How does an antibody grip a surface crowded with positive charge? This site on the mRNA interferase RelE/StbE is rich in arginine and lysine, with a few hydrophobic and acidic side chains among them. Burying a charge strips away its water, and a binder has to repay that cost with well-placed partners.

The target sequence: MFQVDFTAAAETDLARPDKPIAQRVLKKLRWLAENFDLITPETLTGPWTNLLKLRVGDYRVLYSCDQDKQRIVVLFVRHRREVYK

The starting antibody Fv: VH: EVQLVESGGGLVQPGGSLRLSCAASGFPFGEQEMNWVRQAPGKGLEWVGEIPSPNEDATTHYAESVKGRFTISRDDSKNSLYLQMNSLKTEDTAVYYCARPTDEQDPDDDDYDGIAPWGQGTTVTVSS VL: DIVMTQTPLSLSVTPGQPASISCKSSQSVQNMFEDNLLNWVLQKPGQSPQRLIYEASKRDSGVPDRFSGSGSGTDFTLKISRVEAEDVGVYYCMQYVPTPTFGQGTKLEIK

Here is the predicted structure of the unmutated complex.
Amino acid sequence: MFQVDFTAAAETDLARPDKPIAQRVLKKLRWLAENFDLITPETLTGPWTNLLKLRVGDYRVLYSCDQDKQRIVVLFVRHRREVYK
Amino acid sequence: EVQLVESGGGLVQPGGSLRLSCAASGFPFGEQEMNWVRQAPGKGLEWVGEIPSPNEDATTHYAESVKGRFTISRDDSKNSLYLQMNSLKTEDTAVYYCARPTDEQDPDDDDYDGIAPWGQGTTVTVSS
Amino acid sequence: DIVMTQTPLSLSVTPGQPASISCKSSQSVQNMFEDNLLNWVLQKPGQSPQRLIYEASKRDSGVPDRFSGSGSGTDFTLKISRVEAEDVGVYYCMQYVPTPTFGQGTKLEIK
């Protein structure tokens, strides 16, 4: 089972939506940590090259994965309609 | 079963007002952005406006053709979406649908059906 | 506003033959996560609209696999590999970044 860590930005992002949305994101991240070896994660090619995305309803979780350390680091949690700033 | 049922349509004179309702059931309405879409007789679909989920830091948006005249609201305790239409014009004559046309399916998420429901529509006729 | 342009506006197809509908947007409909925020919607005669495809290429539940969507950025295509009588109706593309807009619609008829 992978360990899930959060950047300070990701913690801030999770504090913005109300509790039911944040709980859904955390539930999906637990599922990801338990099943990471069984899935083909979605990779990004643009400014976030080599990072991975996880879909949670209308939200996207941007994360990195270190298979050797079995560690997932969540970088951002953003709404899918967000554009570059 | 996911359902959206519109009501409140009818005949109204130009310059009049009308309030449409949309009753929602079978999904977590309070977590969803909602939309109004209309279709004039014999014409294509036209987006009217959207109201975000109350859980998001976002505002209601309107098509330019209705901005300033129409107001979308929601009552999450009643699972209801509303469209207040003021200063109605003959070109507002249409079937009005409430819908979630922007919702996505997520097969790994037990909390969403992933269904993008549309209601059956309610007819508004603006005519003298 | 992002303008969505569909071609053709009308299509008459012999049963069993393929059909293809193009949708072009005036600006990219891709978000910062590289999702293409574009839906295909079908309105059958006398019915409410129904979504067929979301995120340009993903079929909704219950949509037959003869329907496929493709494209990215500004150019999108809906294909029907073998048209059947039940496919008759008007097809709309719709973007939702940020303010939703629809194409003009493509009416599909059977010859």

Every structure and binding outcome here comes from computation, not experiment. Heavy and light chain residues carry the prefixes H: and L:, while target residues have none. Numbering runs sequentially along each chain, without an antibody scheme. Each round mutates the best design so far, the incumbent, and is compared with it.

Round 1 makes L:D35G in CDR-L1, where the aspartate forms salt bridges with K53, R55 and R60. Predicted binding is much weaker, and the mutation is dropped. The variant cannot be placed reliably on the target, so there are no new contacts to read. Glycine probably leaves this basic cluster short of a countercharge, and it may also loosen the loop.

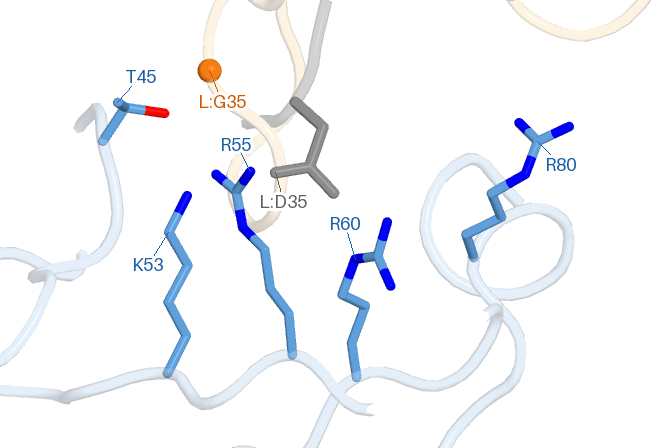
L:D35G near K53, R55 and R60, with the old side chain gray, the new residue orange and target residues blue. These views use one predicted model apiece and draw its polar contacts as dashes; some don't hold up in repeat predictions, and the text doesn't count them.

Round 2 combines L:F33T/L:E55R/L:P98Q. The phenylalanine lies against R60 and R78, and its backbone hydrogen-bonds to K53. The CDR-L2 glutamate pairs with R55 and R60, and the CDR-L3 proline's backbone bonds to R81. The set is discarded, with much weaker predicted binding and no trustworthy pose. Arginine facing arginines is a plausible culprit, though the effects cannot be separated.

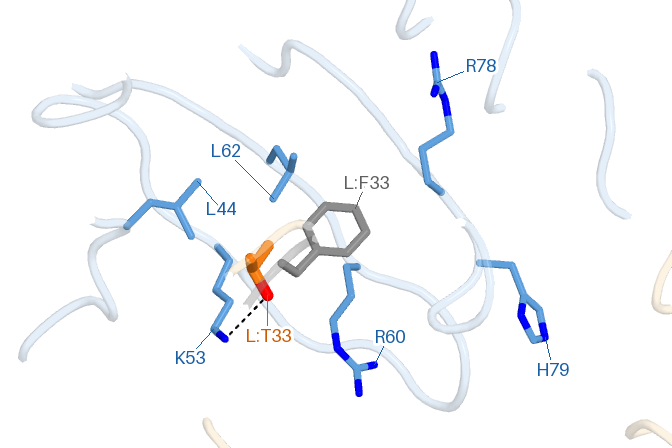
L:F33T with K53, R60, L62 and R78.

Round 3 tries L:F33E/L:E34L/L:K58W. Next to the ring that rests on R60 and R78, L:E34 touches L44 and T45 and hydrogen-bonds to T45 and the G46 backbone. L:K58 sits near the similarly charged R55. Predicted binding is far weaker, and the starting design stays. The pose is uncertain, but any relief from removing the lysine seems outweighed by lost packing and hydrogen bonds.

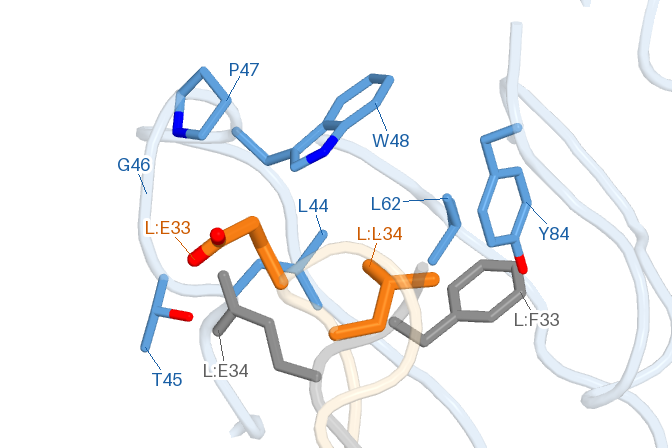
L:F33E/L:E34L with L44, T45, G46 and W48.

In round 4 the mutations are H:T102D/H:D108E/L:F33N. In CDR-H3, the H:T102 backbone bonds to R80 and H:D108 rests against K28 and W31, while L:F33 covers R60 and R78. Predicted binding is again much weaker, and nothing is kept. No dependable pose emerges. Extra negative charge apparently does not guarantee a better fit to a basic site.

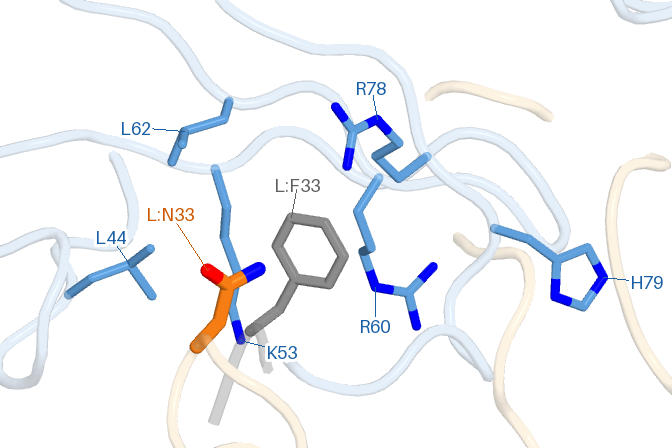
L:F33N laid onto the earlier design's pose, near K53, R60 and R78.

Round 5 introduces H:D108S/L:D35R/L:K58P, replacing the aspartate beside K28 and W31, the aspartate paired with K53, R55 and R60, and the lysine near R55. The incumbent holds, as predicted binding is much weaker. Without a reliable pose the cause is an inference, but L:D35R puts a positive charge among positive neighbors, where simply removing the acid already costs dearly.

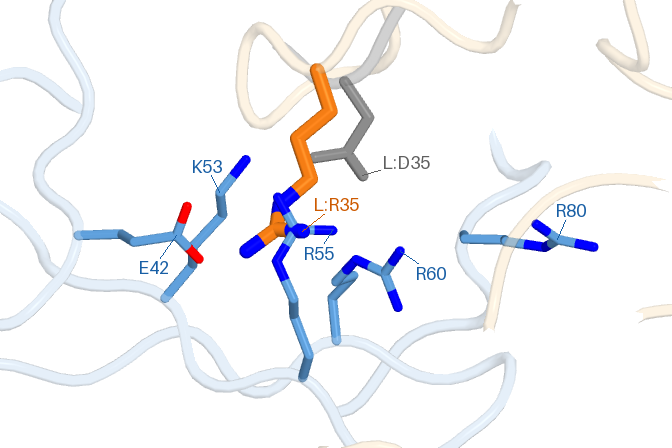
L:D35R laid onto the earlier design's pose, near K53, R55 and R60.

Round 6 tests L:N31D, at a CDR-L1 asparagine that hydrogen-bonds to the R80 backbone. Predicted binding is weaker, so asparagine stays. The new contacts are unresolved. Aspartate has nearly the same shape but lacks the amide hydrogens that can be donated to a backbone carbonyl, which may explain the loss. Nearby E82 could also repel it.

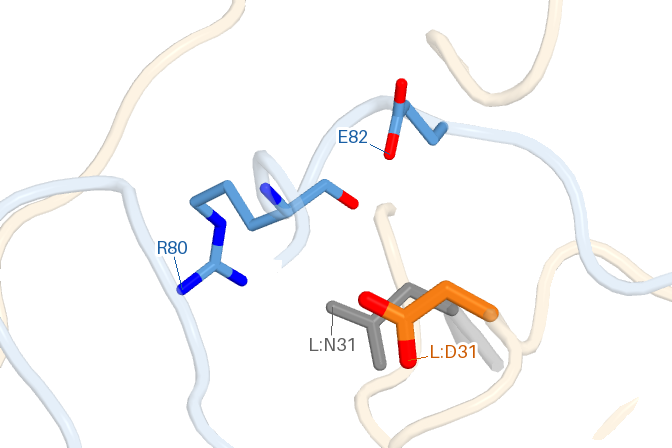
L:N31D with R80 and E82.

Round 7 moves to CDR-H2 with H:N55S, where the asparagine leans on D18 and I21. Predicted binding is essentially unchanged, and the mutation is not retained. Serine makes no lasting contact with the target, suggesting that the original packing contributes little.

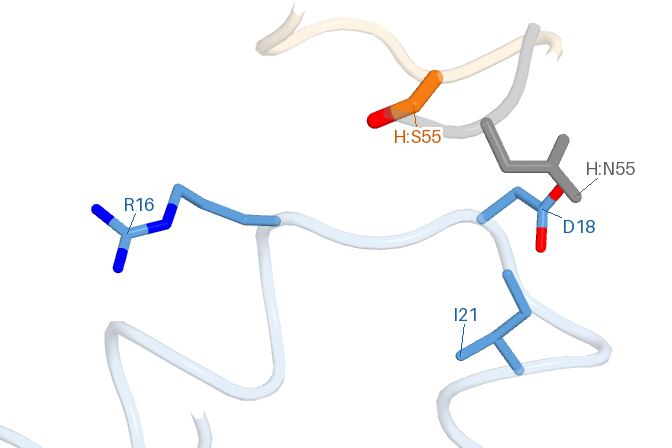
H:N55S with R16, D18 and I21.

Round 8 makes L:M32K in CDR-L1. The methionine nestles among W48, E82, V83 and Y84, with its backbone bonded to Y84. Predicted binding is stronger, and this variant becomes the incumbent. Lysine still lies along E82, V83 and Y84, while its backbone now bonds to W48 and to the E82 backbone. L:F33 gains packing against L62 and R80, and H:D109 pairs with K28, though L:E34 loses its bond to G46. No salt bridge to E82 appears, so the benefit may come from a slender, flexible side chain that lets the loop settle differently.

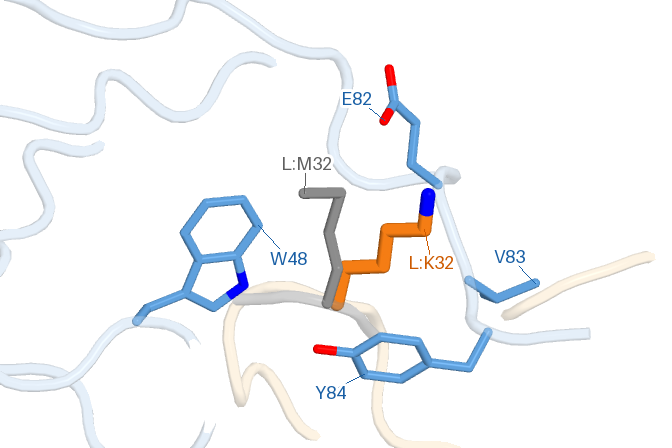
L:M32K with W48, E82, V83 and Y84.

Round 9 applies H:T102R/H:D106S/L:F33I. The threonine backbone bonds to R80, the aspartate only grazes R55, and the phenylalanine now contacts R60, L62, R78, R80 and E82. Much weaker predicted binding rules the set out, and the model finds no convincing placement. An arginine near R80 and a branched side chain replacing a flat ring could both contribute.

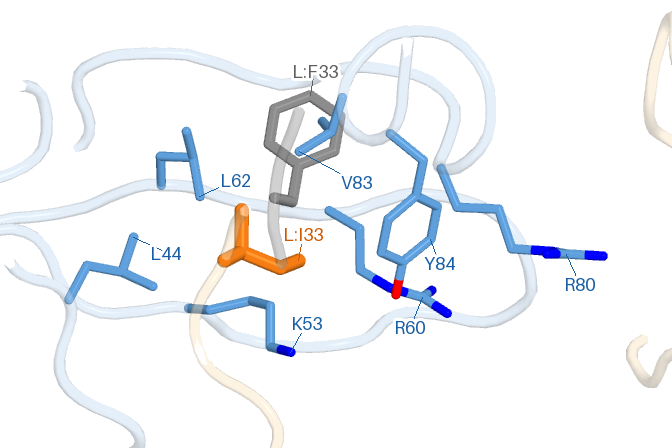
L:F33I with K53, R60, L62 and R80.

Round 10 tries L:K32Y, replacing the lysine that lies along E82, V83 and Y84 and bonds through its backbone to W48 and E82. Predicted binding is weaker, and lysine remains. Tyrosine keeps only the packing against Y84. L:F33 also loses touch with E82, L:V97 with V83, and H:D109 with K28, although L:E34 regains its G46 bond. The rigid ring probably fits poorly where methionine and lysine can bend.

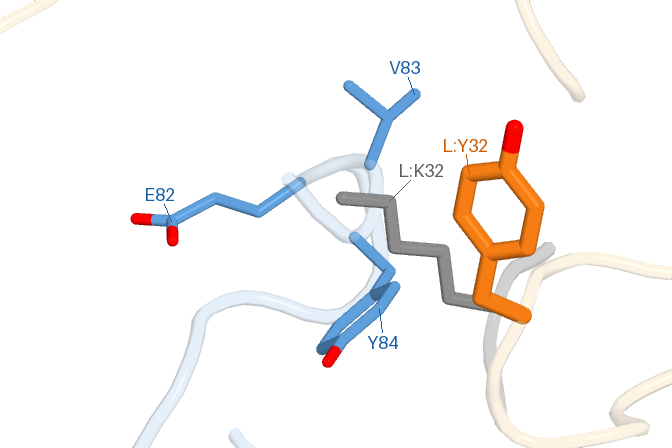
L:K32Y with E82, V83 and Y84.

Round 11 tests H:G114Y, at a CDR-H3 glycine with no persistent target contact. Predicted binding is about level, so the incumbent stands. Tyrosine also stays off the target. Elsewhere in the loop, H:D111 pairs with K27 and H:Y112 meets R24, while the salt bridges from H:D109 to K28 and H:D110 to K27 disappear. These exchanges seem to cancel.

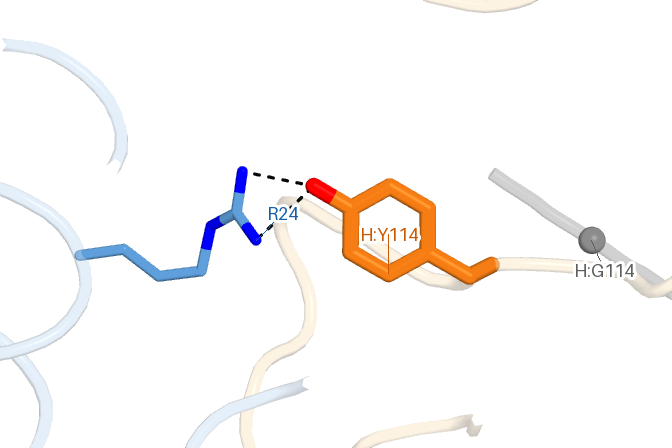
H:G114Y near R24, with the old binder laid onto the new pose.

Round 12 makes H:P107D, at another CDR-H3 residue without a lasting target contact. Predicted binding is stronger, and the mutation is carried forward with L:M32K. Aspartate packs against L54 and R55, forms a salt bridge with R55, and hydrogen-bonds to the R55 backbone through both its side chain and its own backbone. Neighboring H:D106 gains a salt bridge with R24 and packing against K28 and V56, while the bridges from H:E33 to R81 and H:D109 to K28 are lost. Replacing proline frees a backbone NH and here adds a carboxylate, both of which probably help the loop engage the target strand.

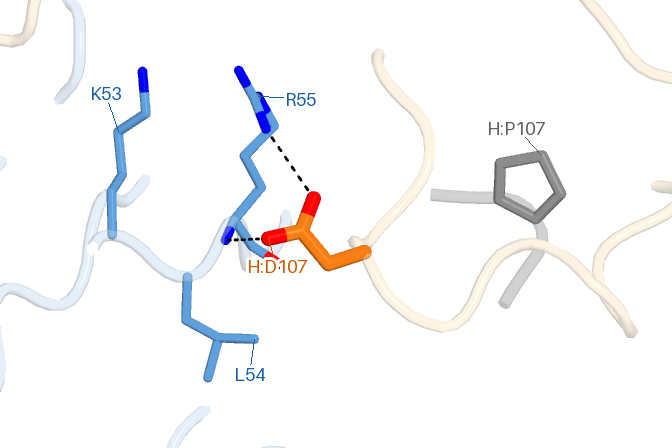
H:P107D near K53, L54 and R55, with the old binder laid onto the new pose.

Round 13 tests L:F33L alone, exchanging the ring that sits among R60, L62, R78, R80 and E82. The variant is set aside with weaker predicted binding. Leucine keeps the backbone bond to K53 and touches W48, R60 and L62, but not R78, R80 or E82. L:K32 also loses its hold on E82. Hydrophobicity alone seems insufficient: an aromatic face offers arginines a broad surface and possibly cation–π attraction.

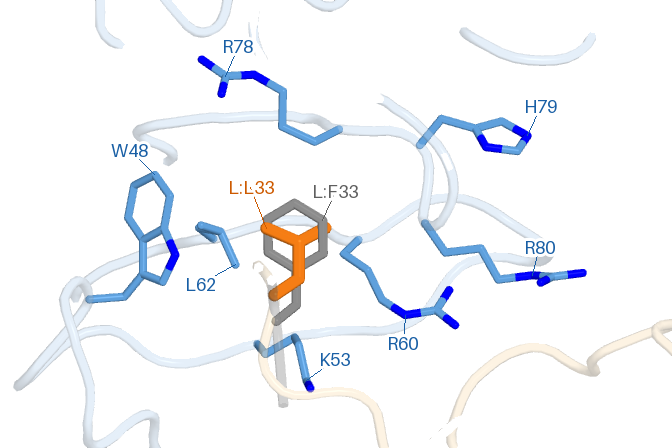
L:F33L with W48, R60, L62, R78 and R80.

Round 14 introduces H:E31S in CDR-H1, where the glutamate just brushes P20. There is no appreciable change in predicted binding, and the incumbent stays. Serine has no stable target contact, as might be expected at the interface's edge.

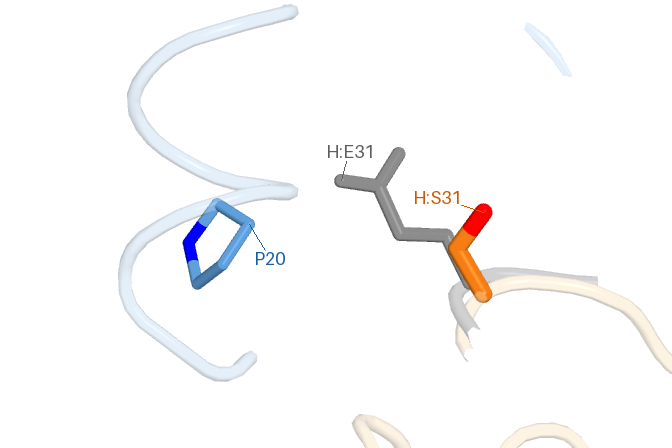
H:E31S beside P20.

Round 15 makes L:N31L, replacing the amide bonded to the R80 backbone. Predicted binding is much weaker, and the mutation is dropped. No pose can be trusted, but leucine's side chain cannot hydrogen-bond at all. Together with L:N31D, this suggests that the position needs a small polar donor.

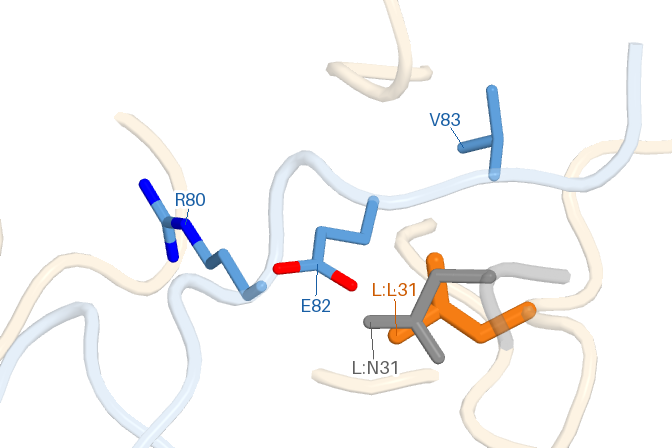
L:N31L laid onto the earlier design's pose, near R80, E82 and V83.

Round 16 tries H:D107E, lengthening the acid that touches L54 and holds both the side chain and backbone of R55. Predicted binding comes out weaker, so aspartate stays. Glutamate retains the salt bridge and the side-chain bond to the R55 backbone, but loses the backbone-to-backbone bond and the L54 contact. It also approaches the acidic E42, and H:T102 loses a hydrogen bond to R80. The extra methylene probably spoils a close fit.

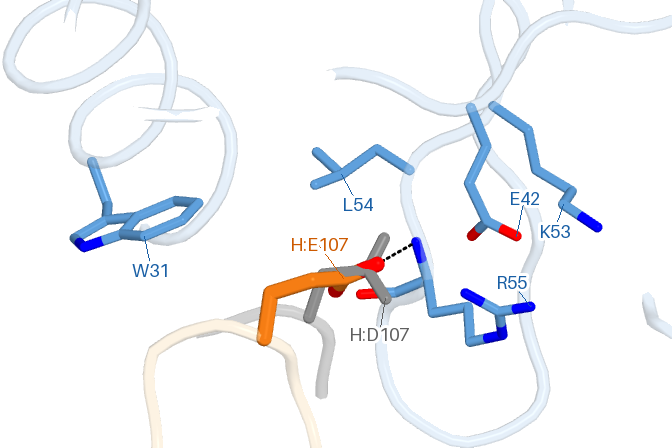
H:D107E with E42, L54 and R55.

Round 17 combines H:E31S/H:D108G/H:G114Y. H:E31 skims P20, H:D108 lies against K28 and W31 with a salt bridge to K28, and H:G114 has no regular target partner. Predicted binding is stronger, and all three mutations enter the incumbent. The serine and tyrosine make no sustained contact, and the new glycine only grazes K28 and W31. The H:D107 backbone gains a hydrogen bond to K28, while H:D106 loses its salt bridge to that lysine. Because H:E31S and H:G114Y each change little alone, it is tempting to credit the glycine's flexibility. However, H:D108G is not tested by itself, so the gain belongs to the combination.

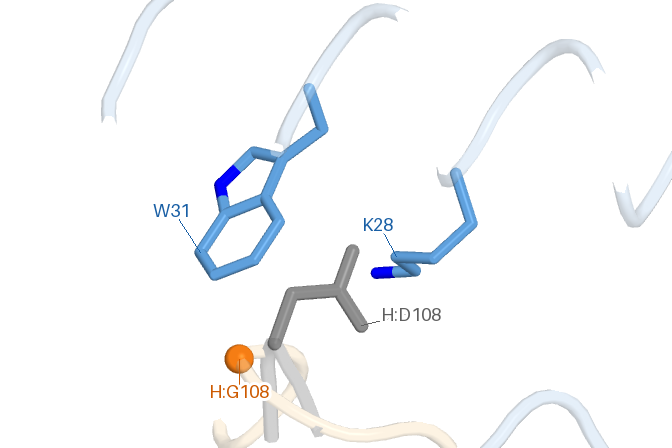
H:D108G with K28 and W31.

Round 18 applies H:D106I/H:D107K/H:D109G. H:D106 pairs with R24, touches K28 and V56, and bonds to the G57 backbone. H:D107 engages K28, L54 and R55, while H:D109 only brushes K28. Predicted binding is far weaker, and the set is discarded. Isoleucine loses steady contact, lysine scarcely reaches K28, and glycine grazes W31. The pose shifts: H:E33 and H:E50 pair with R81, but H:E104 loses its bridge to R60 and its packing against R80. Stripping acids from this loop while adding a positive charge likely dislodges it from the basic surface.

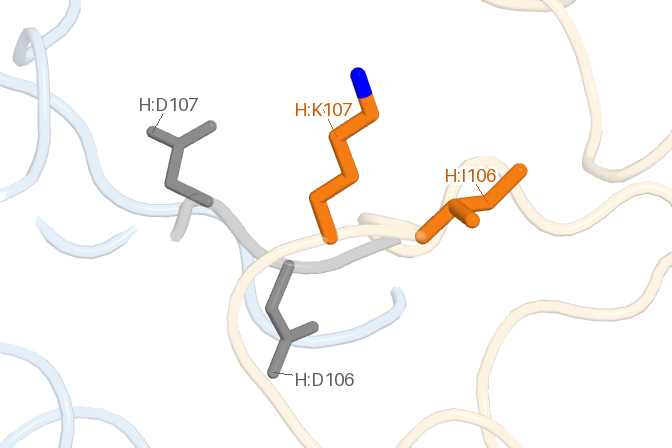
H:D106I/H:D107K, with the old binder laid onto the new pose and no target residue close enough to draw.

The best design overall is the incumbent from round 17, carrying H:E31S/H:P107D/H:D108G/H:G114Y/L:M32K. Its predicted binding is much stronger than that of the starting design, and its interface is modelled with confidence.

Its sequence: VH: EVQLVESGGGLVQPGGSLRLSCAASGFPFGSQEMNWVRQAPGKGLEWVGEIPSPNEDATTHYAESVKGRFTISRDDSKNSLYLQMNSLKTEDTAVYYCARPTDEQDDGDDDYDYIAPWGQGTTVTVSS VL: DIVMTQTPLSLSVTPGQPASISCKSSQSVQNKFEDNLLNWVLQKPGQSPQRLIYEASKRDSGVPDRFSGSGSGTDFTLKISRVEAEDVGVYYCMQYVPTPTFGQGTKLEIK

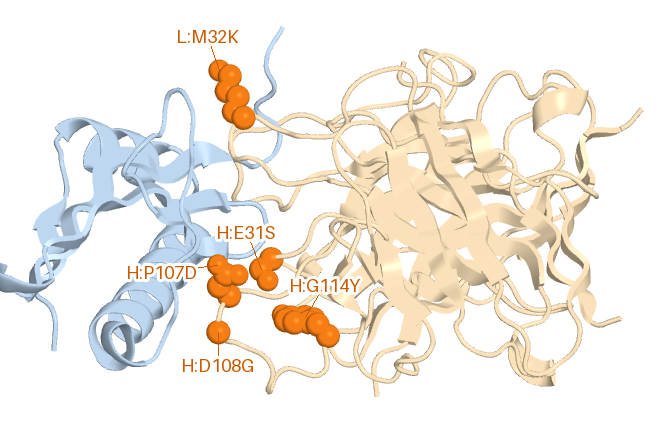
The whole final complex, with the target pale blue, the binder pale orange and side chains that differ from the start as orange spheres.

Against this target, the predictions favor an interface carried by CDR-L1 and CDR-H3, with acids placed precisely against the basic residues. The clearest cases are L:D35, facing K53, R55 and R60, and H:D107, where the shorter aspartate suits R55 better than glutamate does. H:E104, H:D106 and L:E55 add salt bridges, although none is tested alone. CDR-L1 also supplies shape and hydrogen bonding, with an amide at L:N31 for the R80 backbone, a long flexible side chain at L:K32 along E82 to Y84, and an aromatic ring at L:F33 among the arginines. H:S31, H:G108 and H:Y114 are favored as a set, while H:N55 tolerates serine.

The predictions argue against removing the acids that face the basic cluster or turning them into positive residues. They also disfavor a bulky ring at L:K32, and even conservative-looking swaps at L:N31, L:F33 and H:D107, where similar size, hydrophobicity or charge does not preserve the fit.